# Fitting a nanobody to a bacterial DUF2442 protein

A phenylalanine sits in a short loop between two helical stretches of the target, a bacterial DUF2442 domain-containing protein. Nonpolar side chains and an arginine flank its ring, and a run of acidic residues lies nearby. The binder for this mixed surface is a 121-residue nanobody.

Target sequence: MKFHKVKDVSALSNLRLNIQFTNGTTKIYDVAPLMQRFSVFKILGDEALFRDVKVEQGGYGIVWNDDLDLSCDEL

Starting nanobody: QVQLVETGGGSVQAGDSLTLSCAASERNLDVFFMGWYRQVPGKEREPVAALSLVFGPINYADSVEGRFTISRDNAKNTMYLRMSSLKPEDTAVYYCAARMAGPGITPRYYWGQGTQVTVSS

Folding the sequences together gives this model.
């Protein structure tokens, strides 16, 4: 991935995300390993929170709440 | 308080190599992301190389791919940017960035103060 902004994000089953970038590419990300490696991500085990993911204004990332996001450069 | 410190900048000739280093002042933090950005005066800061520790891929800007290599020494919380075959167009202030968290520390981006790289033809 060559530093493209996020166009769209969808929550999939089994703690996965479908992310579309502004260059037209789409990738599937598995969030479950993050919950194992980083305690801050453990709250995504709440399915309602996980599914409430949104594209950050300007496409600079995806966000679940004020305390938890991932930037487009991290994806 | 977390500080990132860049070192290794300087003035070189086209075709030369430089290695930039970025060290975090705190060593007990979880690191999610490390990256290098650069800025030419009057332009926006742009990404150069990124190492995502959450999903694993290393990404490079098209203009530097094949010439620059990002790497990390996990034991030292230090990131490097090896720049080879430098061109005048690589002249910029280079910033390291990292996203880190720890006990009582919300995940956030930290930025260094920048190091100048100047490439003369």
């Amino acid at each position: 991935m060559k530093f493209h902004k996020v166009k769209d994000v969808s929550a999939l089953s089994n703690l996965r995300l479908n992310i579309q970038f502004t260059n037209g590419t789409t990738k599937i990300y598995d969030v479950a390993p993050l919950m194992q490696r980083f305690s801050v991500f453990k709250i995504l085990g709440d399915e309602a929170l996980f599914r409430d993911v949104k594209v950050e204004q300007g496409g600079y990332g995806i966000v679940w709440n004020d305390d938890l996001d991932l930037s487009c450069d991290e994806l | 308080q977390v500080q990132l410190v860049e070192t290794g900048g300087g003035s070189v000739q086209a075709g030369d190599s430089l290695t930039l280093s970025c060290a975090a002042s705190e060593r007990n933090l979880d690191v999610f992301f490390m990256g290098w950005y650069r800025q030419v005066p009057g332009k926006e800061r742009e990404p150069v190389a990124a190492l995502s520790l959450v999903f694993g891929p290393i990404n490079y800007a098209d203009s530097v791919e094949g010439r620059f290599t990002i790497s990390r020494d996990n034991a030292k919380n230090t990131m490097y940017l090896r720049m080879s075959s430098l061109k005048p167009e690589d002249t910029a202030v280079y910033y390291c960035a990292a996203r880190m968290a720890g006990p009582g520390i919300t995940p956030r981006y930290y930025w260094g103060q920048g190091t100048q790289v100047t490439v003369s033809s």

Every structure and binding effect here is computed, and none is measured. Numbering runs sequentially along each chain, without an antibody numbering scheme.

At the start, the nanobody's CDR1 and CDR2 loops meet that phenylalanine, the target's Phe38, while CDR3 reaches the target's Val40, Asp69, Ser71 and Glu74. Each variant makes replacements in the current lead, the best nanobody so far, and is compared with it.

## Proline in place of Val54

Claim: the variant with proline in place of Val54 and the starting design bind about equally. True or false?

Result: False; the variant is predicted to bind better and becomes the current lead.

In CDR2, valine rests on the target's Leu34 and Phe38, whereas proline lies against Pro33, Leu34 and Arg37. Its compact ring may suit this helix and stiffen the loop. The nanobody's Ala101 also gains contact with the target's Val40. The improvement comes despite Leu53 losing a backbone hydrogen bond to the target's Arg37, and Phe55 leaving the target's Tyr29 and Leu70.

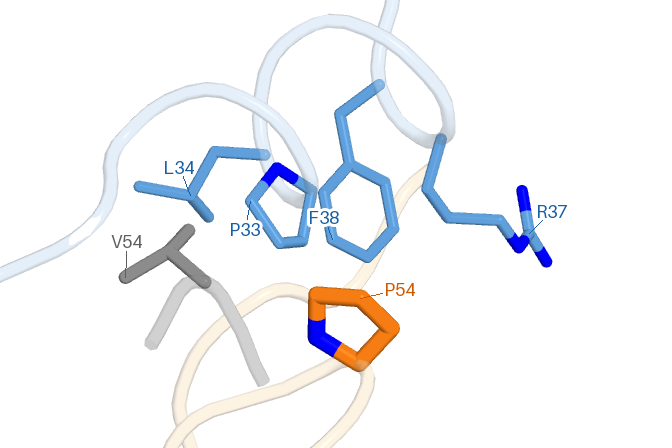
Proline (new, orange) in place of Val54 (old, gray) beside the target's Pro33, Leu34, Arg37 and Phe38 (blue), with the old binder overlaid on the new pose. These views use one predicted model apiece and draw its polar contacts as dashes; only those that persist from model to model count as bonds in the text.

## Glutamate in place of Asp30

Would ordering glutamate in place of Asp30 give me a better binder than I have now?

Result: No, a far worse one is predicted.

This CDR1 aspartate leans on the target's Phe38. Glutamate keeps the charge and adds just one carbon, yet the variant has no reliable placement on the target. The contacts do not explain so large an effect.

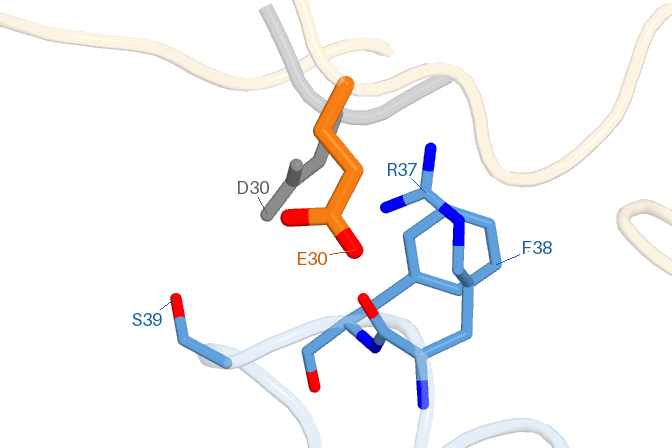
Glutamate in place of Asp30, overlaid on the earlier pose, near the target's Arg37, Phe38 and Ser39.

## Valine in place of Asp30, arginine in place of Ser52

Does the variant with valine in place of Asp30 and arginine in place of Ser52 retain less affinity than the current lead?

Result: Yes, it is predicted to retain far less.

No convincing complex emerges. Valine removes a charge beside the target's Phe38, while arginine displaces a small CDR2 serine that hydrogen-bonds to the backbone of the target's Glu74. Crowding there is plausible, but either replacement could be responsible.

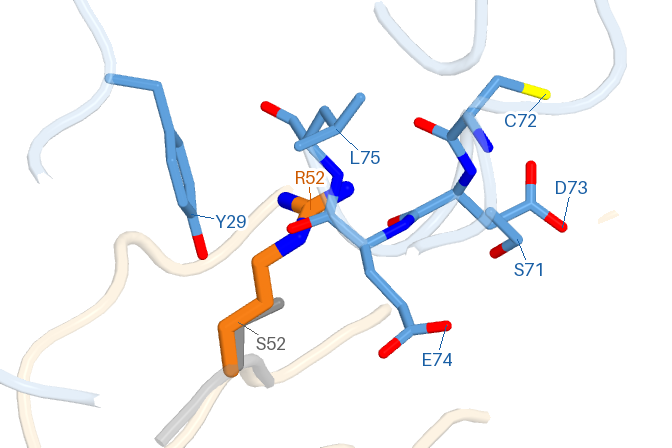
Arginine in place of Ser52, overlaid on the earlier pose, near the target's Asp73, Glu74 and Leu75.

## Glutamate in place of Asp30, glycine in place of Val31

Claim: with glutamate in place of Asp30 and glycine in place of Val31, the nanobody binds about as well as the current lead. True or false?

Result: False; predicted binding is far worse.

Val31, also in CDR1, only grazes the target's Phe38. Glycine might loosen the loop, and the binding arrangement becomes uncertain. Glutamate alone has the same effect, however, so this says little about glycine.

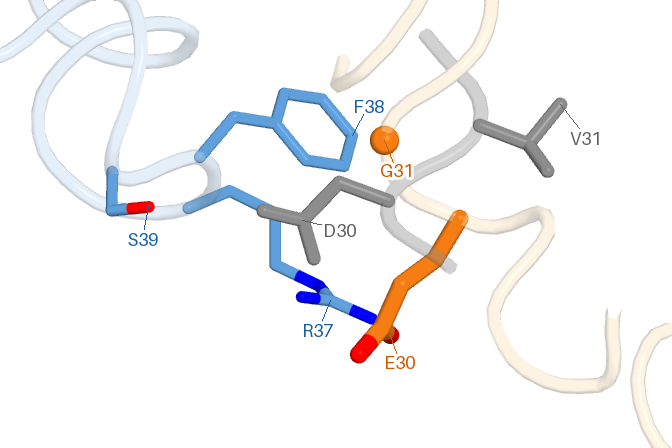
Glutamate in place of Asp30 and glycine in place of Val31, overlaid on the earlier pose, near the target's Arg37, Phe38 and Ser39.

## Asparagine in place of Val31

Would asparagine in place of Val31 give me a better binder?

Result: No, the expected binding is far worse.

The variant finds no dependable position on the target, which valine's faint contact with the target's Phe38 hardly explains. Perhaps the branched, nonpolar side chain helps shape CDR1 in a way that polar asparagine cannot.

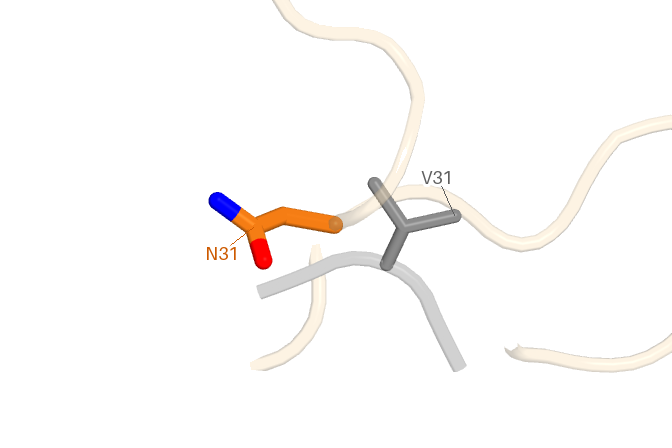
Asparagine in place of Val31, with no target residue close enough to draw.

## Leucine in place of Phe33, phenylalanine in place of Leu53

Does the variant with leucine in place of Phe33 and phenylalanine in place of Leu53 retain less affinity?

Result: Yes, far less in the prediction.

In the current lead, Phe33 of CDR1 lies against the target's Asp73 and Glu74, and Leu53 of CDR2 against its Phe38. The variant shrinks the first side chain and enlarges the second, and its docking is unresolved. This pairing cannot separate their effects.

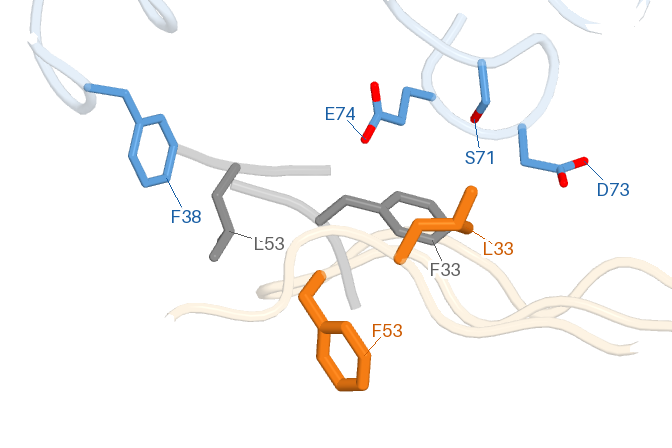
Leucine in place of Phe33 and phenylalanine in place of Leu53, with the target's Phe38, Ser71, Asp73 and Glu74.

## Valine in place of Pro54, alanine in place of Arg99

Claim: valine in place of Pro54 plus alanine in place of Arg99 leaves binding about the same. True or false?

Result: False; modelled binding is far worse.

No trustworthy complex forms. Arg99 in CDR3 makes salt bridges to the target's Asp69 and Glu74, which alanine cannot do. Since the starting design docks with Val54, the missing arginine is the likelier cause, though proline's earlier benefit is also given up.

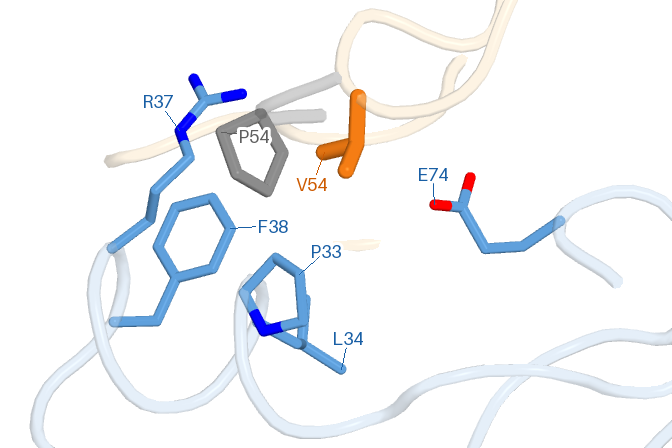
Valine in place of Pro54, with the target's Pro33, Leu34, Arg37, Phe38 and Glu74.

## Leucine in place of Tyr109

Would ordering leucine in place of Tyr109 get me a better binder?

Result: No, it is predicted to be far worse.

This CDR3 tyrosine presses against the target's Ser71 and Glu74 and hydrogen-bonds to both. Leucine, shorter and without a hydroxyl, keeps no stable contact. The nanobody's Phe32 and Arg99 pick up the target's Val40 and Leu70 respectively, while Pro54 loses the target's Leu34. This polar patch appears to need tyrosine's reach, its hydrogen bonding or both.

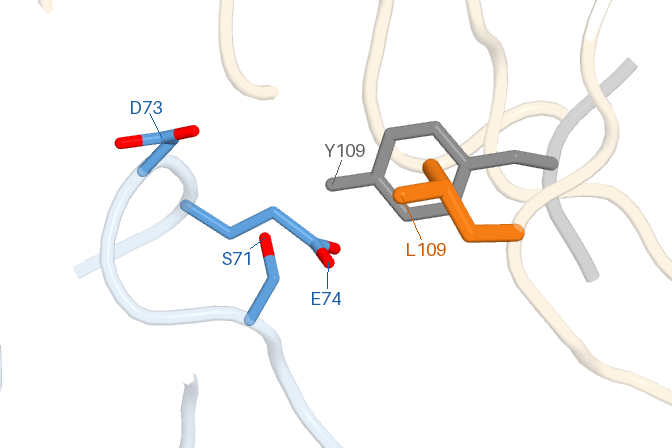
Leucine in place of Tyr109, with the target's Ser71, Asp73 and Glu74.

## Lysine in place of Thr106, isoleucine in place of Pro107

Does the variant with lysine in place of Thr106 and isoleucine in place of Pro107 retain less affinity?

Result: No, it is predicted to hold more, and it becomes the current lead, keeping Pro54.

Both positions are in CDR3. Threonine only brushes the target's Asp67, and lysine has no lasting contact. Isoleucine keeps proline's contact with the target's Val40 and extends to Leu68. Elsewhere, Phe32 gains the target's Glu74, Arg99 gains its Ser71, and Tyr109 switches a hydrogen bond from the target's Glu74 to Asp73.

Fuller nonpolar packing is a plausible reason, but lysine's charge may also help near an acidic surface. Neither replacement is tested alone.

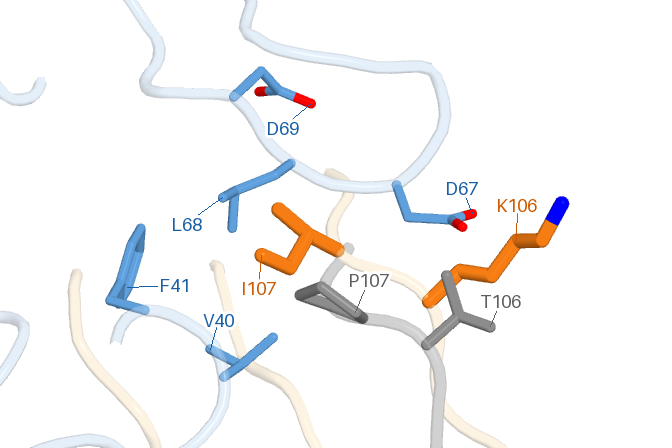
Lysine in place of Thr106 and isoleucine in place of Pro107, near the target's Val40, Asp67 and Leu68.

## Arginine in place of Phe33, valine in place of Ile107

Claim: arginine in place of Phe33 with valine in place of Ile107 binds about as well as the current lead. True or false?

Result: False; computed binding is far worse.

Arginine might seem a natural partner for the target's Asp73 and Glu74, but the variant has no credible placement. It gives up Phe33's ring and shortens the side chain spanning the target's Val40 and Leu68. Either loss could matter.

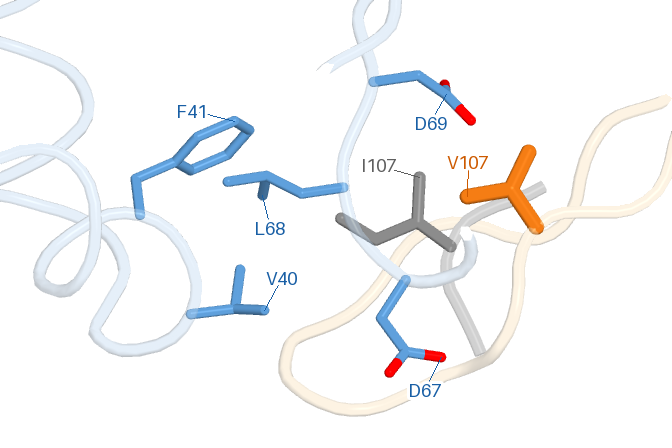
Valine in place of Ile107, near the target's Val40, Phe41 and Leu68.

## Aspartate in place of Leu53

Would aspartate in place of Leu53 give me a better binder than I have now?

Result: No, a worse one is expected.

This CDR2 position trades packing on the target's Phe38 for a salt bridge with its Arg37. Burying a charge is costly and exposed ion pairs often gain little, so the bridge probably fails to repay the lost nonpolar contact.

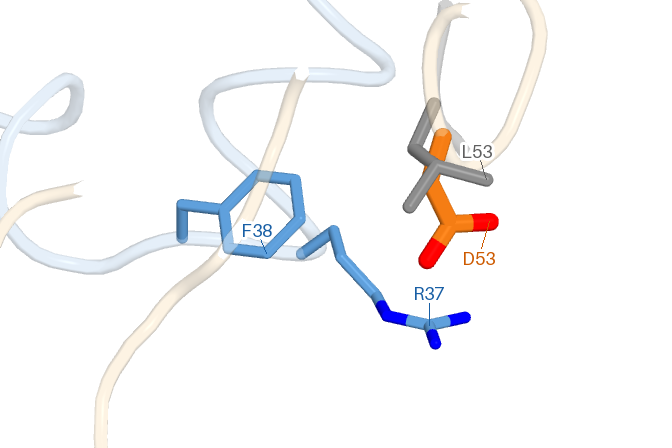
Aspartate in place of Leu53, beside the target's Arg37 and Phe38.

## Leucine in place of Phe32

Does the variant with leucine in place of Phe32 retain less affinity?

Result: Yes, its predicted affinity is far lower.

From CDR1, phenylalanine spans the target's Phe38, Phe41, Leu70 and Glu74, while leucine reaches only Phe38 and Phe41. The nanobody's Leu53 also loses the target's Phe38, and Ile107 loses its Leu68. A new salt bridge from framework Glu65 to the target's Lys2 does not compensate. The larger ring seems to fill this space and help seat the other loops.

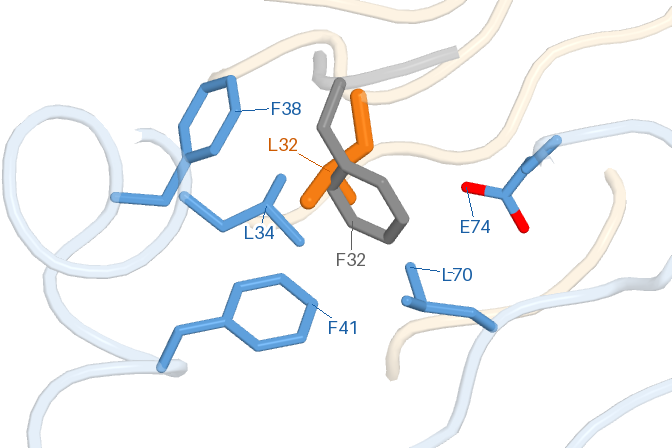
Leucine in place of Phe32, among the target's Leu34, Phe38, Phe41, Leu70 and Glu74.

## Glutamate in place of Asp30, aspartate in place of Leu53

Claim: glutamate in place of Asp30 together with aspartate in place of Leu53 leaves binding about equal. True or false?

Result: False; the variant is predicted to bind worse.

Here glutamate keeps contact with the target's Phe38 and hydrogen-bonds to the side chain and backbone of its Ser39, so it can fit in some settings. Asp53 only skims the target, and Pro54 slips off the target's Pro33 and Leu34. Weaker CDR2 packing may outweigh the new bonds, consistent with the setback from Asp53 alone.

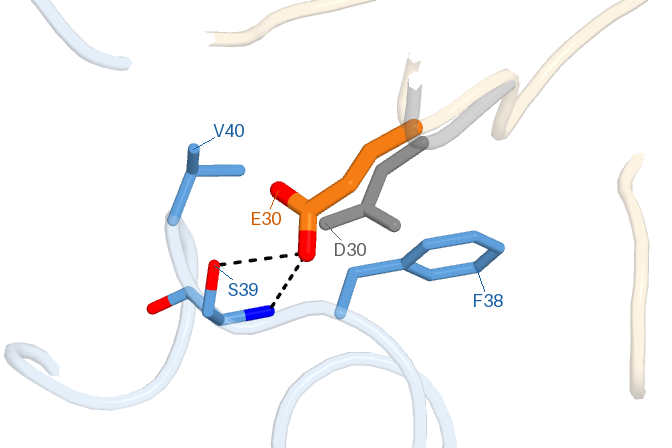
Glutamate in place of Asp30, beside the target's Phe38, Ser39 and Val40.

## Leucine in place of Phe33

Would ordering leucine in place of Phe33, on its own, give me a better binder?

Result: No, the prediction is far worse.

This replacement alone leaves the complex poorly defined. The flat ring may cover the target's Asp73 and Glu74 in a way that branched leucine cannot, which also fits both earlier variants lacking Phe33.

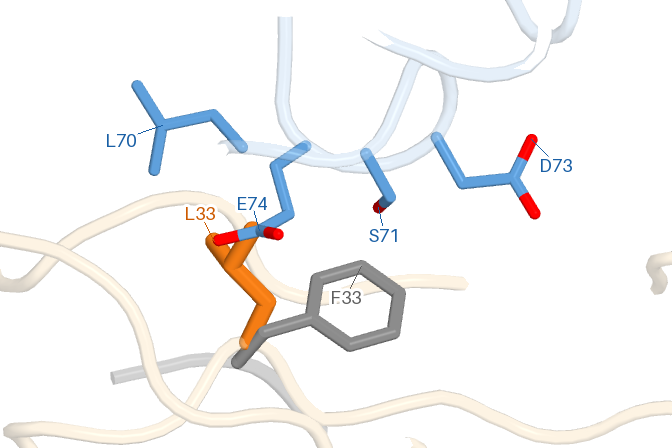
Leucine in place of Phe33, overlaid on the earlier pose, near the target's Leu70, Ser71, Asp73 and Glu74.

## Valine in place of Ala101

Does the variant with valine in place of Ala101 retain less affinity?

Result: Yes, far less is predicted.

Both side chains touch the target's Val40 from CDR3. With valine, however, Arg99 and Tyr109 stop packing against the target's Ser71, and Tyr109 loses its hydrogen bond to the target's Asp73. The extra bulk may lever the loop out of position.

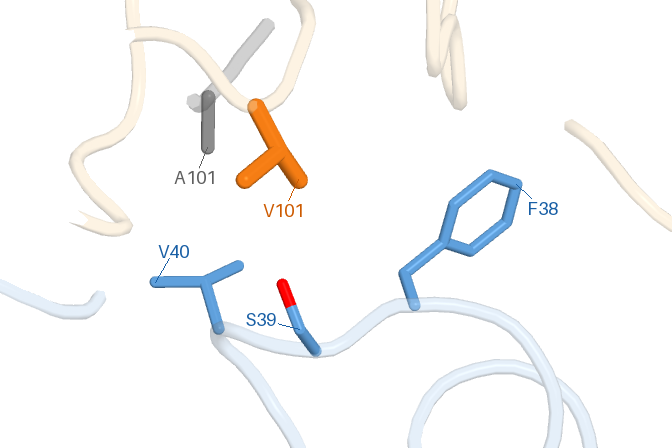
Valine in place of Ala101, near the target's Phe38, Ser39 and Val40.

## Arginine in place of Phe32

Claim: the variant with arginine in place of Phe32 and the current lead bind about equally. True or false?

Result: False; the variant is expected to bind far worse.

Its position on the target cannot be established. Arginine would bring a charge toward the target's nonpolar Phe38, Phe41 and Leu70. Together with the leucine result, this suggests the position needs both aromatic size and nonpolar character.

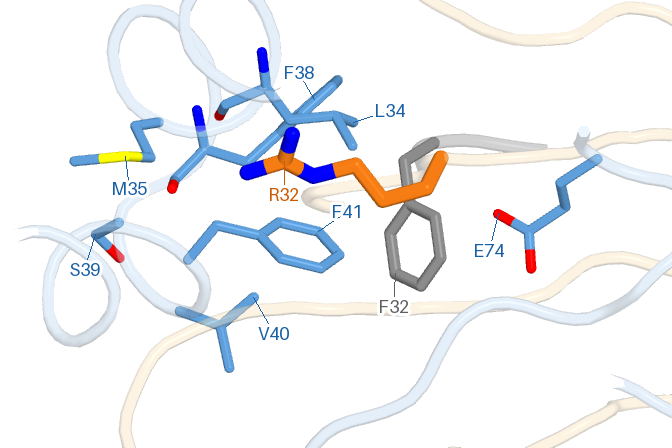
Arginine in place of Phe32, overlaid on the earlier pose, near the target's Phe38, Phe41 and Glu74.

## The resulting nanobody

The best design carries proline in place of Val54, lysine in place of Thr106 and isoleucine in place of Pro107. It is predicted to bind far better than the start, with moderate confidence in the modelled interface.

Final sequence: QVQLVETGGGSVQAGDSLTLSCAASERNLDVFFMGWYRQVPGKEREPVAALSLPFGPINYADSVEGRFTISRDNAKNTMYLRMSSLKPEDTAVYYCAARMAGPGIKIRYYWGQGTQVTVSS

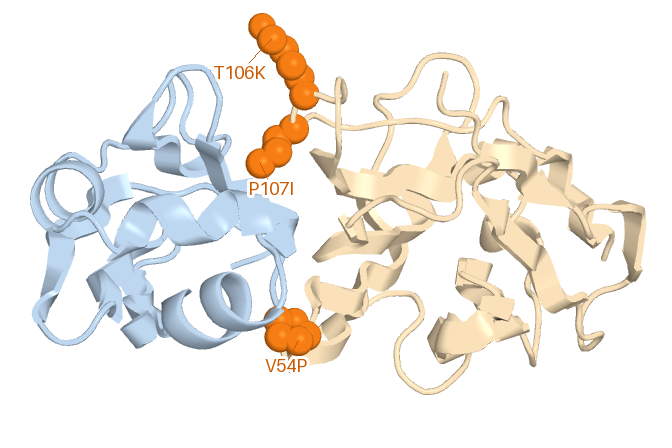
The final complex, with the target pale blue, the nanobody pale orange and side chains that differ from the start shown as orange spheres.

## What this target wants

The predictions favor close nonpolar packing around the target's Phe38: an aromatic ring at nanobody position 32, leucine at 53, and proline at 54 against the neighboring helix. At the target's Val40, they favor a small alanine at 101 and isoleucine at 107, which also reaches the target's Leu68 and is supported only in combination with Lys106.

Along the target's stretch from Asp69 to Glu74, they favor the nanobody's Phe33 for its ring, Arg99 for salt bridges and Tyr109 for packing and hydrogen bonds. Framework contacts, including Tyr37 with the target's Asp73 and Pro47 with its Phe3, remain untested.

The predictions argue against swapping the aromatics at 32, 33 or 109 for leucine, adding charge at 32 or 53, and adding bulk at 101. They also favor leaving the nanobody's Asp30, Val31 and Ser52 alone, although the reasons there are less clear.